Student: This site on ribosomal protein uL18 from Mycoplasmoides genitalium mixes greasy strand side chains with polar groups and exposed backbone. How does a nanobody cover the first without leaving the others short of hydrogen bonds?

The target sequence: MTRNDKRRIRHKRIVKKIRLTNLNNRVVLIVIKSLKNISVQAWDFSKNVVLTSSSSLQLKLKNGNKENAKLVGMDIATKLIKLNQKDVVFDTGGSKYHGRIAALAEGARAKGLNF

The starting nanobody: QVQLVESGGGLVQAGDSLRLSCAASGRTSSIYAMAWFRQAPGKEREFVAAILRYSGYTYYADSVRGRFTISKDNAKNTVNLRMNSLKSEDTAIYYCAAFDPGDPDSREPGQPIVYWGQGTQVTVSS

Modelled complex:
Amino acid sequence: MTRNDKRRIRHKRIVKKIRLTNLNNRVVLIVIKSLKNISVQAWDFSKNVVLTSSSSLQLKLKNGNKENAKLVGMDIATKLIKLNQKDVVFDTGGSKYHGRIAALAEGARAKGLNF
Amino acid sequence: QVQLVESGGGLVQAGDSLRLSCAASGRTSSIYAMAWFRQAPGKEREFVAAILRYSGYTYYADSVRGRFTISKDNAKNTVNLRMNSLKSEDTAIYYCAAFDPGDPDSREPGQPIVYWGQGTQVTVSS
């Protein structure tokens, strides 16, 4: 890898971060969880509204495990696609991208969300 | 359960800069985002800027993009708004807001809690 390639890569990372931090009012998916359930809200901060939401409890699932988290992800994506919102920001709330949160993200991507 | 206290407002001239601060206290551990809104006389409250607590991702209204910068200090549970190149149309009461997605065990997951401060006046004279 040349010095020019390293500079180009660093510049690309800076541009990508600026784009992510100053996105064009993209919907933000905010995931919250407990021992019993997992929930997701789709926020539009520019309008101060939650556009739609989903949860393991709302779907009448037994719990918020990984399998059910994937179903929650699929549900929020289906709802957002119907609202013509395909490009979103996925916020883990400081949690690692792992386990139930990753499963929810997999479900959302499987149903067409881009993030 | 969450209290927000704004500070830093005042009277300034067009072209000046001003820095607003908002301190959050109480049960702040579930706050996932903080924001600034403003309301000019005779107008509806409008979004100014927001910042996500953990990622630091920022949002700006088009009218302030490039002039205003939102930042956070998680250790002090504060959010700041640096306002540069102020214009008379920036005159408004500026409100701090904090967003709590609520209980993940709620039957109504689309009903987050939003906390508001009392506001601080910013007046920009020509």

Tutor: That depends on each side chain's surroundings. All the structures and outcomes here are computed predictions about the interface, not measurements. Numbering runs sequentially along each chain, without an antibody scheme. Substitutions are always in the binder, and each mutant is compared with the baseline, the best design so far.

Student: Arg107 in CDR3 only grazes target Leu57. Would Arg107Pro bind better or worse than the start?

Tutor: Better, by prediction, so it becomes the baseline. Proline packs against Leu57, while binder Tyr32 and Ala50 gain contact with target Ile32 and Phe45. A compact nonpolar ring probably suits leucine better than a charged chain does, and may steady the loop.

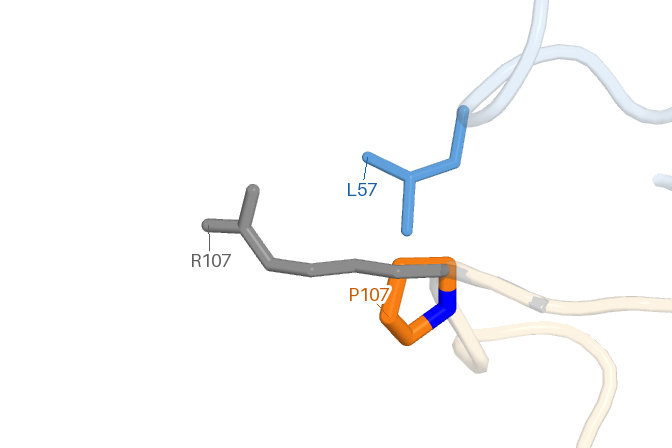
Arg107Pro beside target Leu57, with the old side chain gray, the new one orange and target residues blue. Each close-up shows one of several predicted models, with close polar atoms joined by dashes; the text counts only contacts that most of the models share.

Student: Asp103 in CDR3 hardly reaches target Ile32. Does Asp103Ala help or hurt?

Tutor: It hurts predicted binding. Alanine is just as peripheral, but binder Tyr32 loses target Ile32 and binder Pro109 loses target Gln58. The aspartate may support the loop's shape; its own contacts don't explain the result.

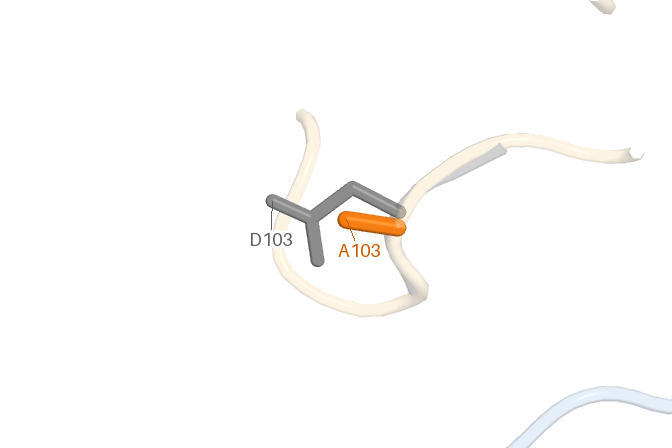
Asp103Ala, with no target residue near enough to draw.

Student: Ser55 in CDR2 brushes target Leu20 and Asp91, and Pro112 in CDR3 rests on target Trp43 and Val50. Should I worry about Ser55Met + Pro112Thr?

Tutor: Yes, binding is predicted to worsen. Methionine packs against Asp91, which binder Leu52 stops touching. Threonine keeps Trp43 and hydrogen-bonds to target Gln41, but loses Val50. A greasy group beside a carboxylate could be costly, as could thinner packing at Val50; this pair can't separate them.

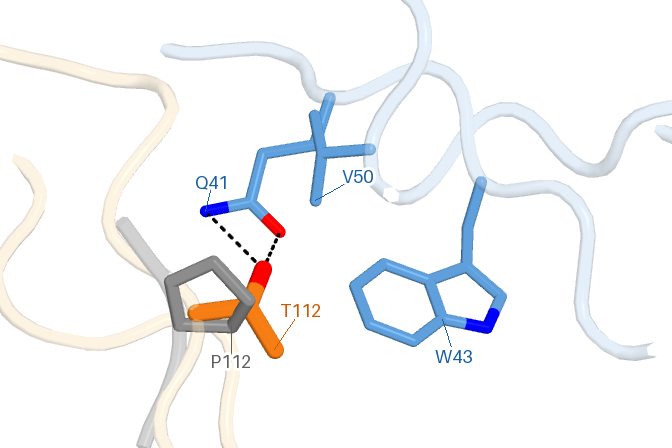
Pro112Thr near target Gln41, Trp43 and Val50.

Student: In CDR2, Leu52 and Tyr59 both contact target Val28 and Phe45, and Leu52 also meets target Asp91. True or false: Leu52Thr + Tyr59Asn would favor binding.

Tutor: True in the model, and both carry forward. Threonine barely reaches those residues, while asparagine hydrogen-bonds to target Asn25. Binder Tyr57 gains packing on target Val28 and a hydrogen bond to the Arg26 backbone, though CDR3 loses contacts with target Ser53 and Leu57. Smaller side chains may let CDR2 settle, but neither earns the credit alone.

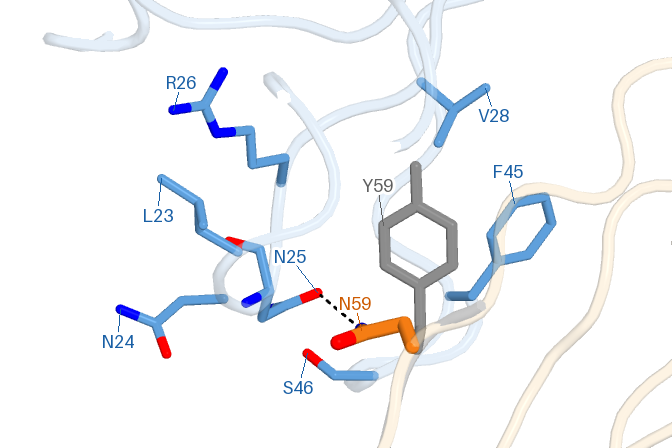
Tyr59Asn near target Asn25, Arg26, Val28 and Phe45.

Student: Tyr32 in CDR1 lies against target Ile30, Ile32 and Gly93, and Pro109 in CDR3 against target Ser55 and Gln58. Does Tyr32Arg + Pro109Asn reduce binding?

Tutor: No, it increases predicted binding, and both join the baseline. Arginine still packs on Ile30, forms a salt bridge with target Asp91, and hydrogen-bonds to the backbones of target Val31 and Asp91. Asparagine bonds to target Ser53 and, through a backbone hydrogen bond, to Gln41. Together they plausibly satisfy polar groups that the rings could not.

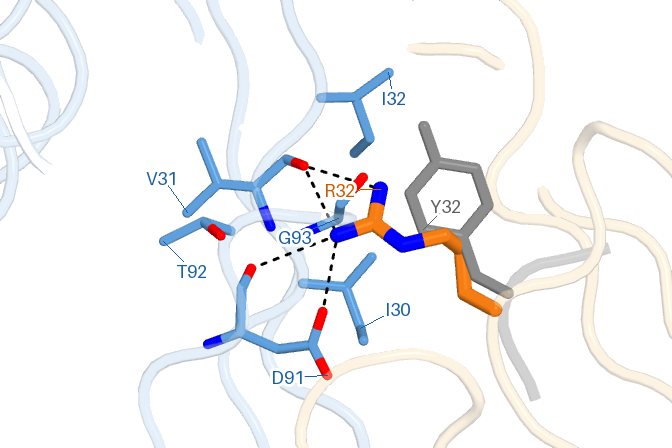
Tyr32Arg near target Ile30, Val31 and Asp91.

Student: Pro101 in CDR3 packs on target Ile30 and Ile32, with a backbone hydrogen bond to target Gln41. Would Pro101Arg bind better or worse?

Tutor: The prediction is worse. The Ile32 and Gln41 contacts survive, but Ile30 packing goes, and binder Arg32 loses its bonds to target Asp91. A second long, positive side chain may be hard to accommodate around these isoleucines.

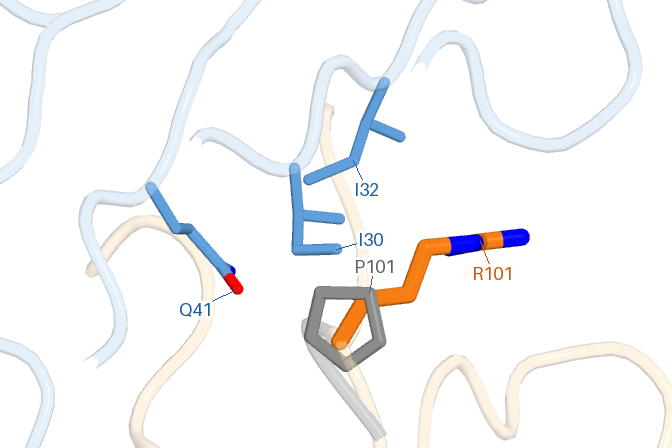
Pro101Arg near target Ile30, Ile32 and Gln41.

Student: Binder Asn109 hydrogen-bonds to target Gln41 and Ser53. Does Asn109Tyr help or hurt?

Tutor: Neither, in the model, so asparagine stays. Tyrosine gives up those bonds, makes one to target Ser39, and packs on Ser39, Gln41, Ser55 and Gln58. One set of contacts apparently compensates for the other.

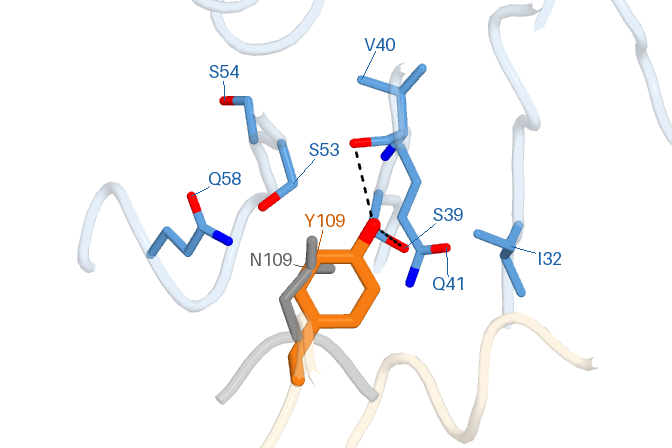
Asn109Tyr near target Ser39, Gln41, Ser53 and Gln58.

Student: Binder Asn59 touches target Asn25, and Phe99 in CDR3 sits against target Trp43, Phe45 and Asn48. Could Asn59Tyr + Phe99Tyr wreck binding?

Tutor: Yes, predicted binding is far worse, and the nanobody adopts a different pose, with both tyrosines near target Leu20. Tyr59 fitted the original pose in earlier designs, so I suspect the added hydroxyl at 99 suits the aromatic patch poorly. That substitution isn't isolated, though.

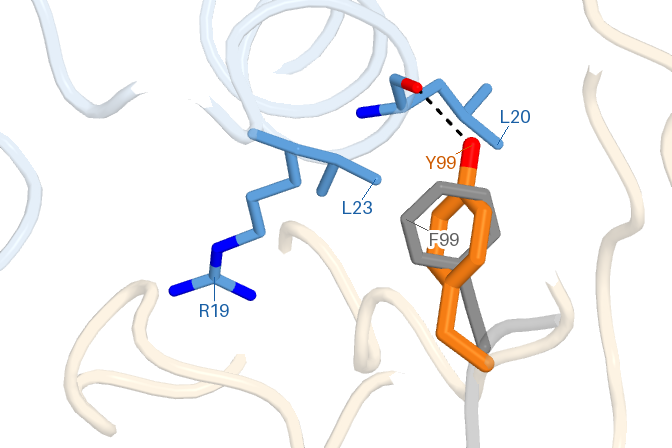
Phe99Tyr near target Arg19, Leu20 and Leu23, with the old binder overlaid on the new pose.

Student: Binder Arg32 touches target Ile30 and bonds to Val31 and Asp91. True or false: Arg32Trp would favor binding.

Tutor: False; it is expected to disfavor binding. Tryptophan packs on target Ile30, Val31, Ile32 and Gly93, but the salt bridge and hydrogen bonds vanish. This single substitution suggests that arginine's polar chemistry is worth more here than broad aromatic coverage.

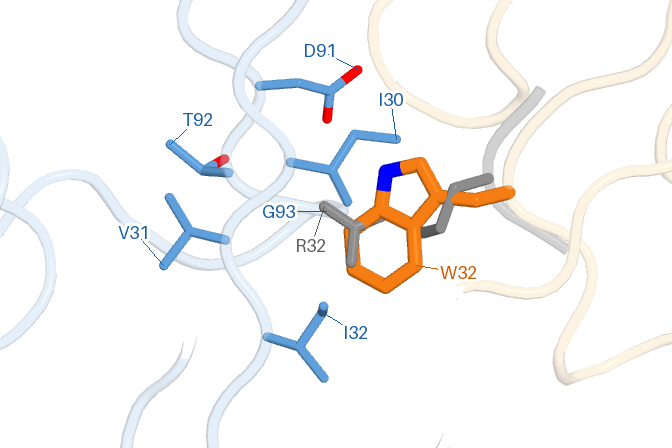
Arg32Trp near target Ile30, Val31, Ile32 and Asp91.

Student: Tyr54 in CDR2 lies over target Gly93 and Gly94. Does Tyr54Met reduce binding?

Tutor: No, predicted binding holds, and the baseline stands. Methionine covers the same glycines. With no side chains to fit around, this surface probably doesn't require a ring.

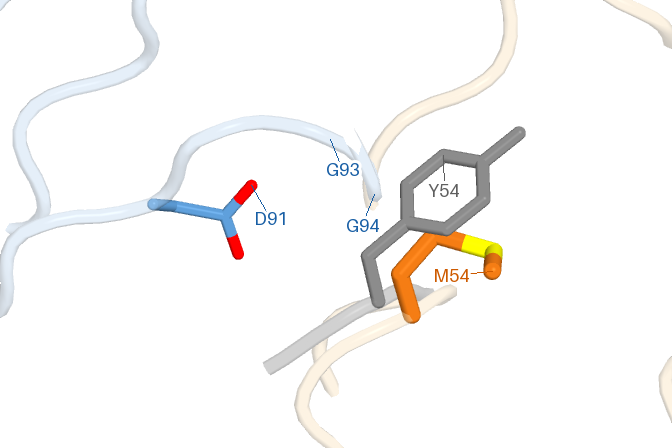
Tyr54Met near target Gly93 and Gly94.

Student: Binder Asn59 meets target Asn25, and binder Pro112 meets target Trp43 and Val50. Would Asn59Gln + Pro112Tyr bind better or worse?

Tutor: About the same by prediction, so neither is kept. Glutamine retains Asn25 and hydrogen-bonds to the target's Arg26 backbone. Tyrosine packs on target Val49 and Val50 but leaves Trp43, which binder Arg32, Ala33 and Pro101 now touch. The contacts seem to be redistributed without net benefit.

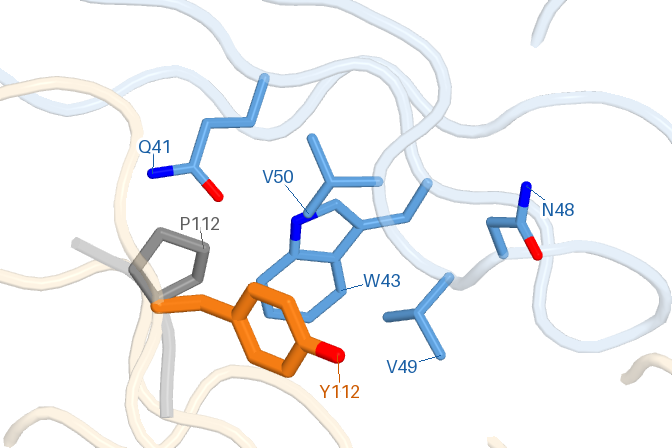
Pro112Tyr near target Trp43, Val49 and Val50.

Student: Binder Tyr54 covers target Gly93 and Gly94, and Pro104 in CDR3 rests on target Ile32. Does Tyr54His + Pro104Asn help or hurt?

Tutor: Neither, as computed, and the baseline stays. Histidine covers both glycines. Asparagine keeps Ile32, hydrogen-bonds to its backbone and reaches target Ser39. The new bond may merely replace one to water.

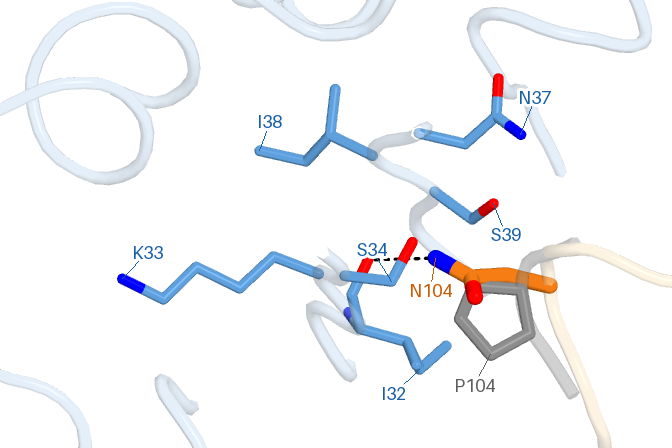
Pro104Asn near target Ile32 and Ser39.

Student: Ala50 in CDR2 now only skims target Phe45. Should I fear the bulk of Ala50Trp?

Tutor: No, it seems to leave predicted binding alone, and it isn't adopted. Tryptophan packs on target Val28 and Phe45, but binder framework Phe47 loses Phe45. One aromatic contact apparently replaces another.

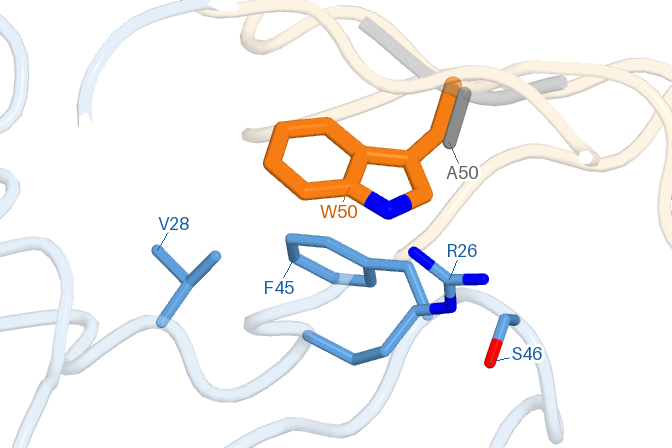
Ala50Trp near target Val28 and Phe45.

Student: Binder Thr52 sits against target Val28. True or false: Thr52Lys would favor binding.

Tutor: False; the prediction is far worse. No reliable pose emerges, so there are no new contacts to interpret. Leucine and threonine both fit here, which suggests that a long, charged chain is unwelcome beside Val28 and Phe45, even with target Asp91 nearby.

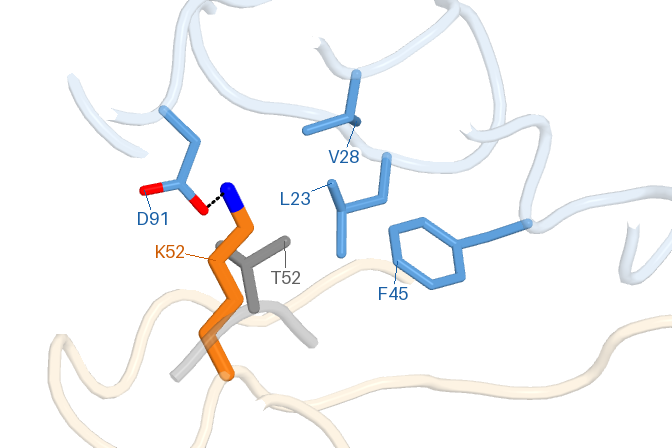
Thr52Lys near target Val28, Phe45 and Asp91.

Student: Ala33 in CDR1 packs on target Phe45, and Ser106 in CDR3 scarcely touches target Leu57. Does Ala33Val + Ser106Ala reduce binding?

Tutor: Yes, it reduces predicted binding. Both positions keep their partners, but binder Phe37 loses target Ser46 and binder Val114 loses target Trp43. Those losses also occur in neutral mutants, so they explain little. Valine may crowd Phe45, or serine may support the loop.

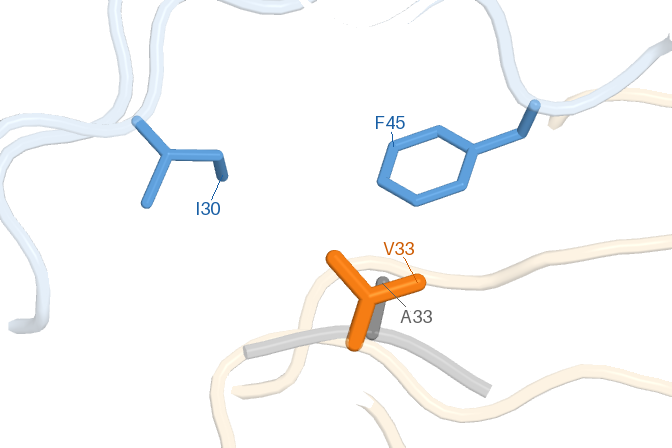
Ala33Val near target Ile30 and Phe45.

Student: Back to binder Pro101, which meets target Ile30, Ile32 and Gln41. Would Pro101Ser bind better or worse?

Tutor: Neither; the prediction is about the same, and proline stays. Serine keeps Ile32 and the backbone bond to Gln41, yet binder Arg32 loses its salt bridge and hydrogen bonds. So losing the bridge can't alone explain Pro101Arg, where size or charge probably matters. Why the loss is tolerated here is unclear.

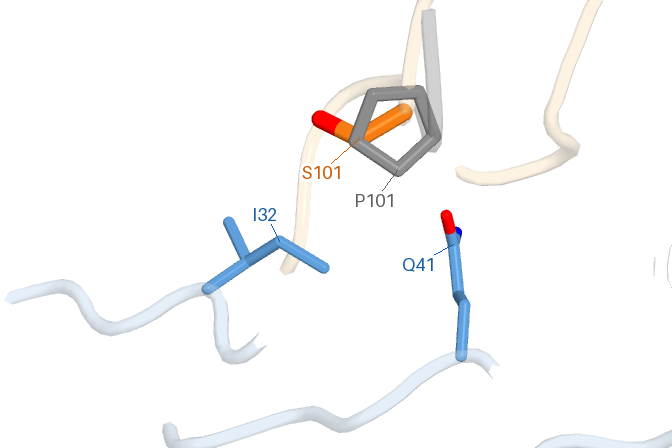
Pro101Ser near target Ile32 and Gln41, with the old binder overlaid on the new pose.

Student: Binder Tyr54 contacts target Gly93 and Gly94, and binder Asn109 bonds to target Gln41 and Ser53. Does Tyr54Glu + Asn109Asp help or hurt?

Tutor: Neither, according to the model, so the baseline remains. Glutamate still covers the glycines, aspartate has no stable contact, and binder Trp116 picks up target Asn48. Asn109's bonds look dispensable, hinting that Arg32 contributes more to their joint gain.

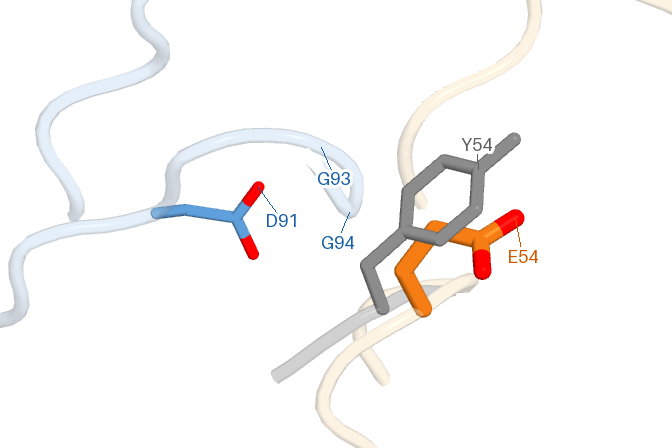
Tyr54Glu near target Asp91, Gly93 and Gly94.

Student: Tyr57 in CDR2 packs on target Arg26, Val28 and Val89 and hydrogen-bonds to the target's Asn24 and Arg26 backbones. Is Tyr57Phe a worry?

Tutor: No, predicted binding is essentially unchanged, and tyrosine stays. Phenylalanine loses both bonds but keeps the packing, so the ring probably matters more than the hydroxyl.

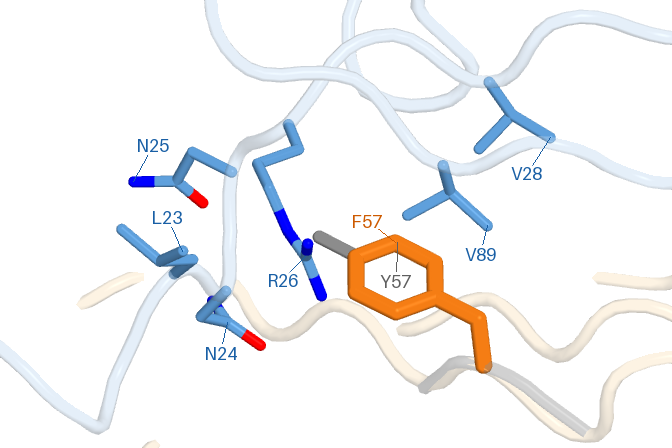
Tyr57Phe near target Asn24, Arg26, Val28 and Val89.

Student: Which design is best overall?

Tutor: The one carrying Tyr32Arg + Leu52Thr + Tyr59Asn + Arg107Pro + Pro109Asn. It is predicted to bind far better than the start, with a confidently modelled interface.

Its sequence: QVQLVESGGGLVQAGDSLRLSCAASGRTSSIRAMAWFRQAPGKEREFVAAITRYSGYTNYADSVRGRFTISKDNAKNTVNLRMNSLKSEDTAIYYCAAFDPGDPDSPENGQPIVYWGQGTQVTVSS

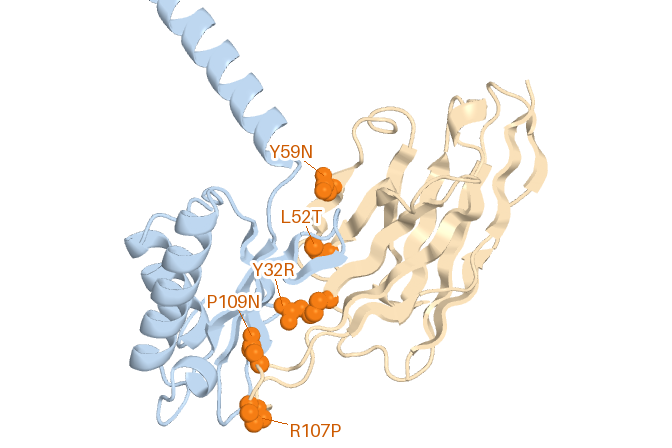
The final complex, with the target pale blue, the binder pale orange and side chains that differ from the start as orange spheres.

Student: So what does this target want from a binder?

Tutor: The predictions favor nonpolar cover for the target's strands, with well-placed polar partners alongside. Binder Ala33, Phe47, Phe99, Pro112 and Val114 cover target Trp43 and Phe45, and a ring at 57 covers target Val28 and Val89. Arginine at binder 32 spans target Ile30 and Asp91, and is preferred to tryptophan. Binder Asp105 hydrogen-bonds to target Ser34 and Asn37, though no mutant probes it.

On the binder, the models also favor threonine at 52 paired with asparagine at 59, a small residue at 101, aspartate at 103 and proline at 107. Positions 54 and 109 accept varied chemistry. They disfavor lysine at 52, arginine at 101 and, less certainly, tyrosine at 99. Extra bulk or an extra hydrogen bond often brings no predicted gain, especially when it costs an existing contact.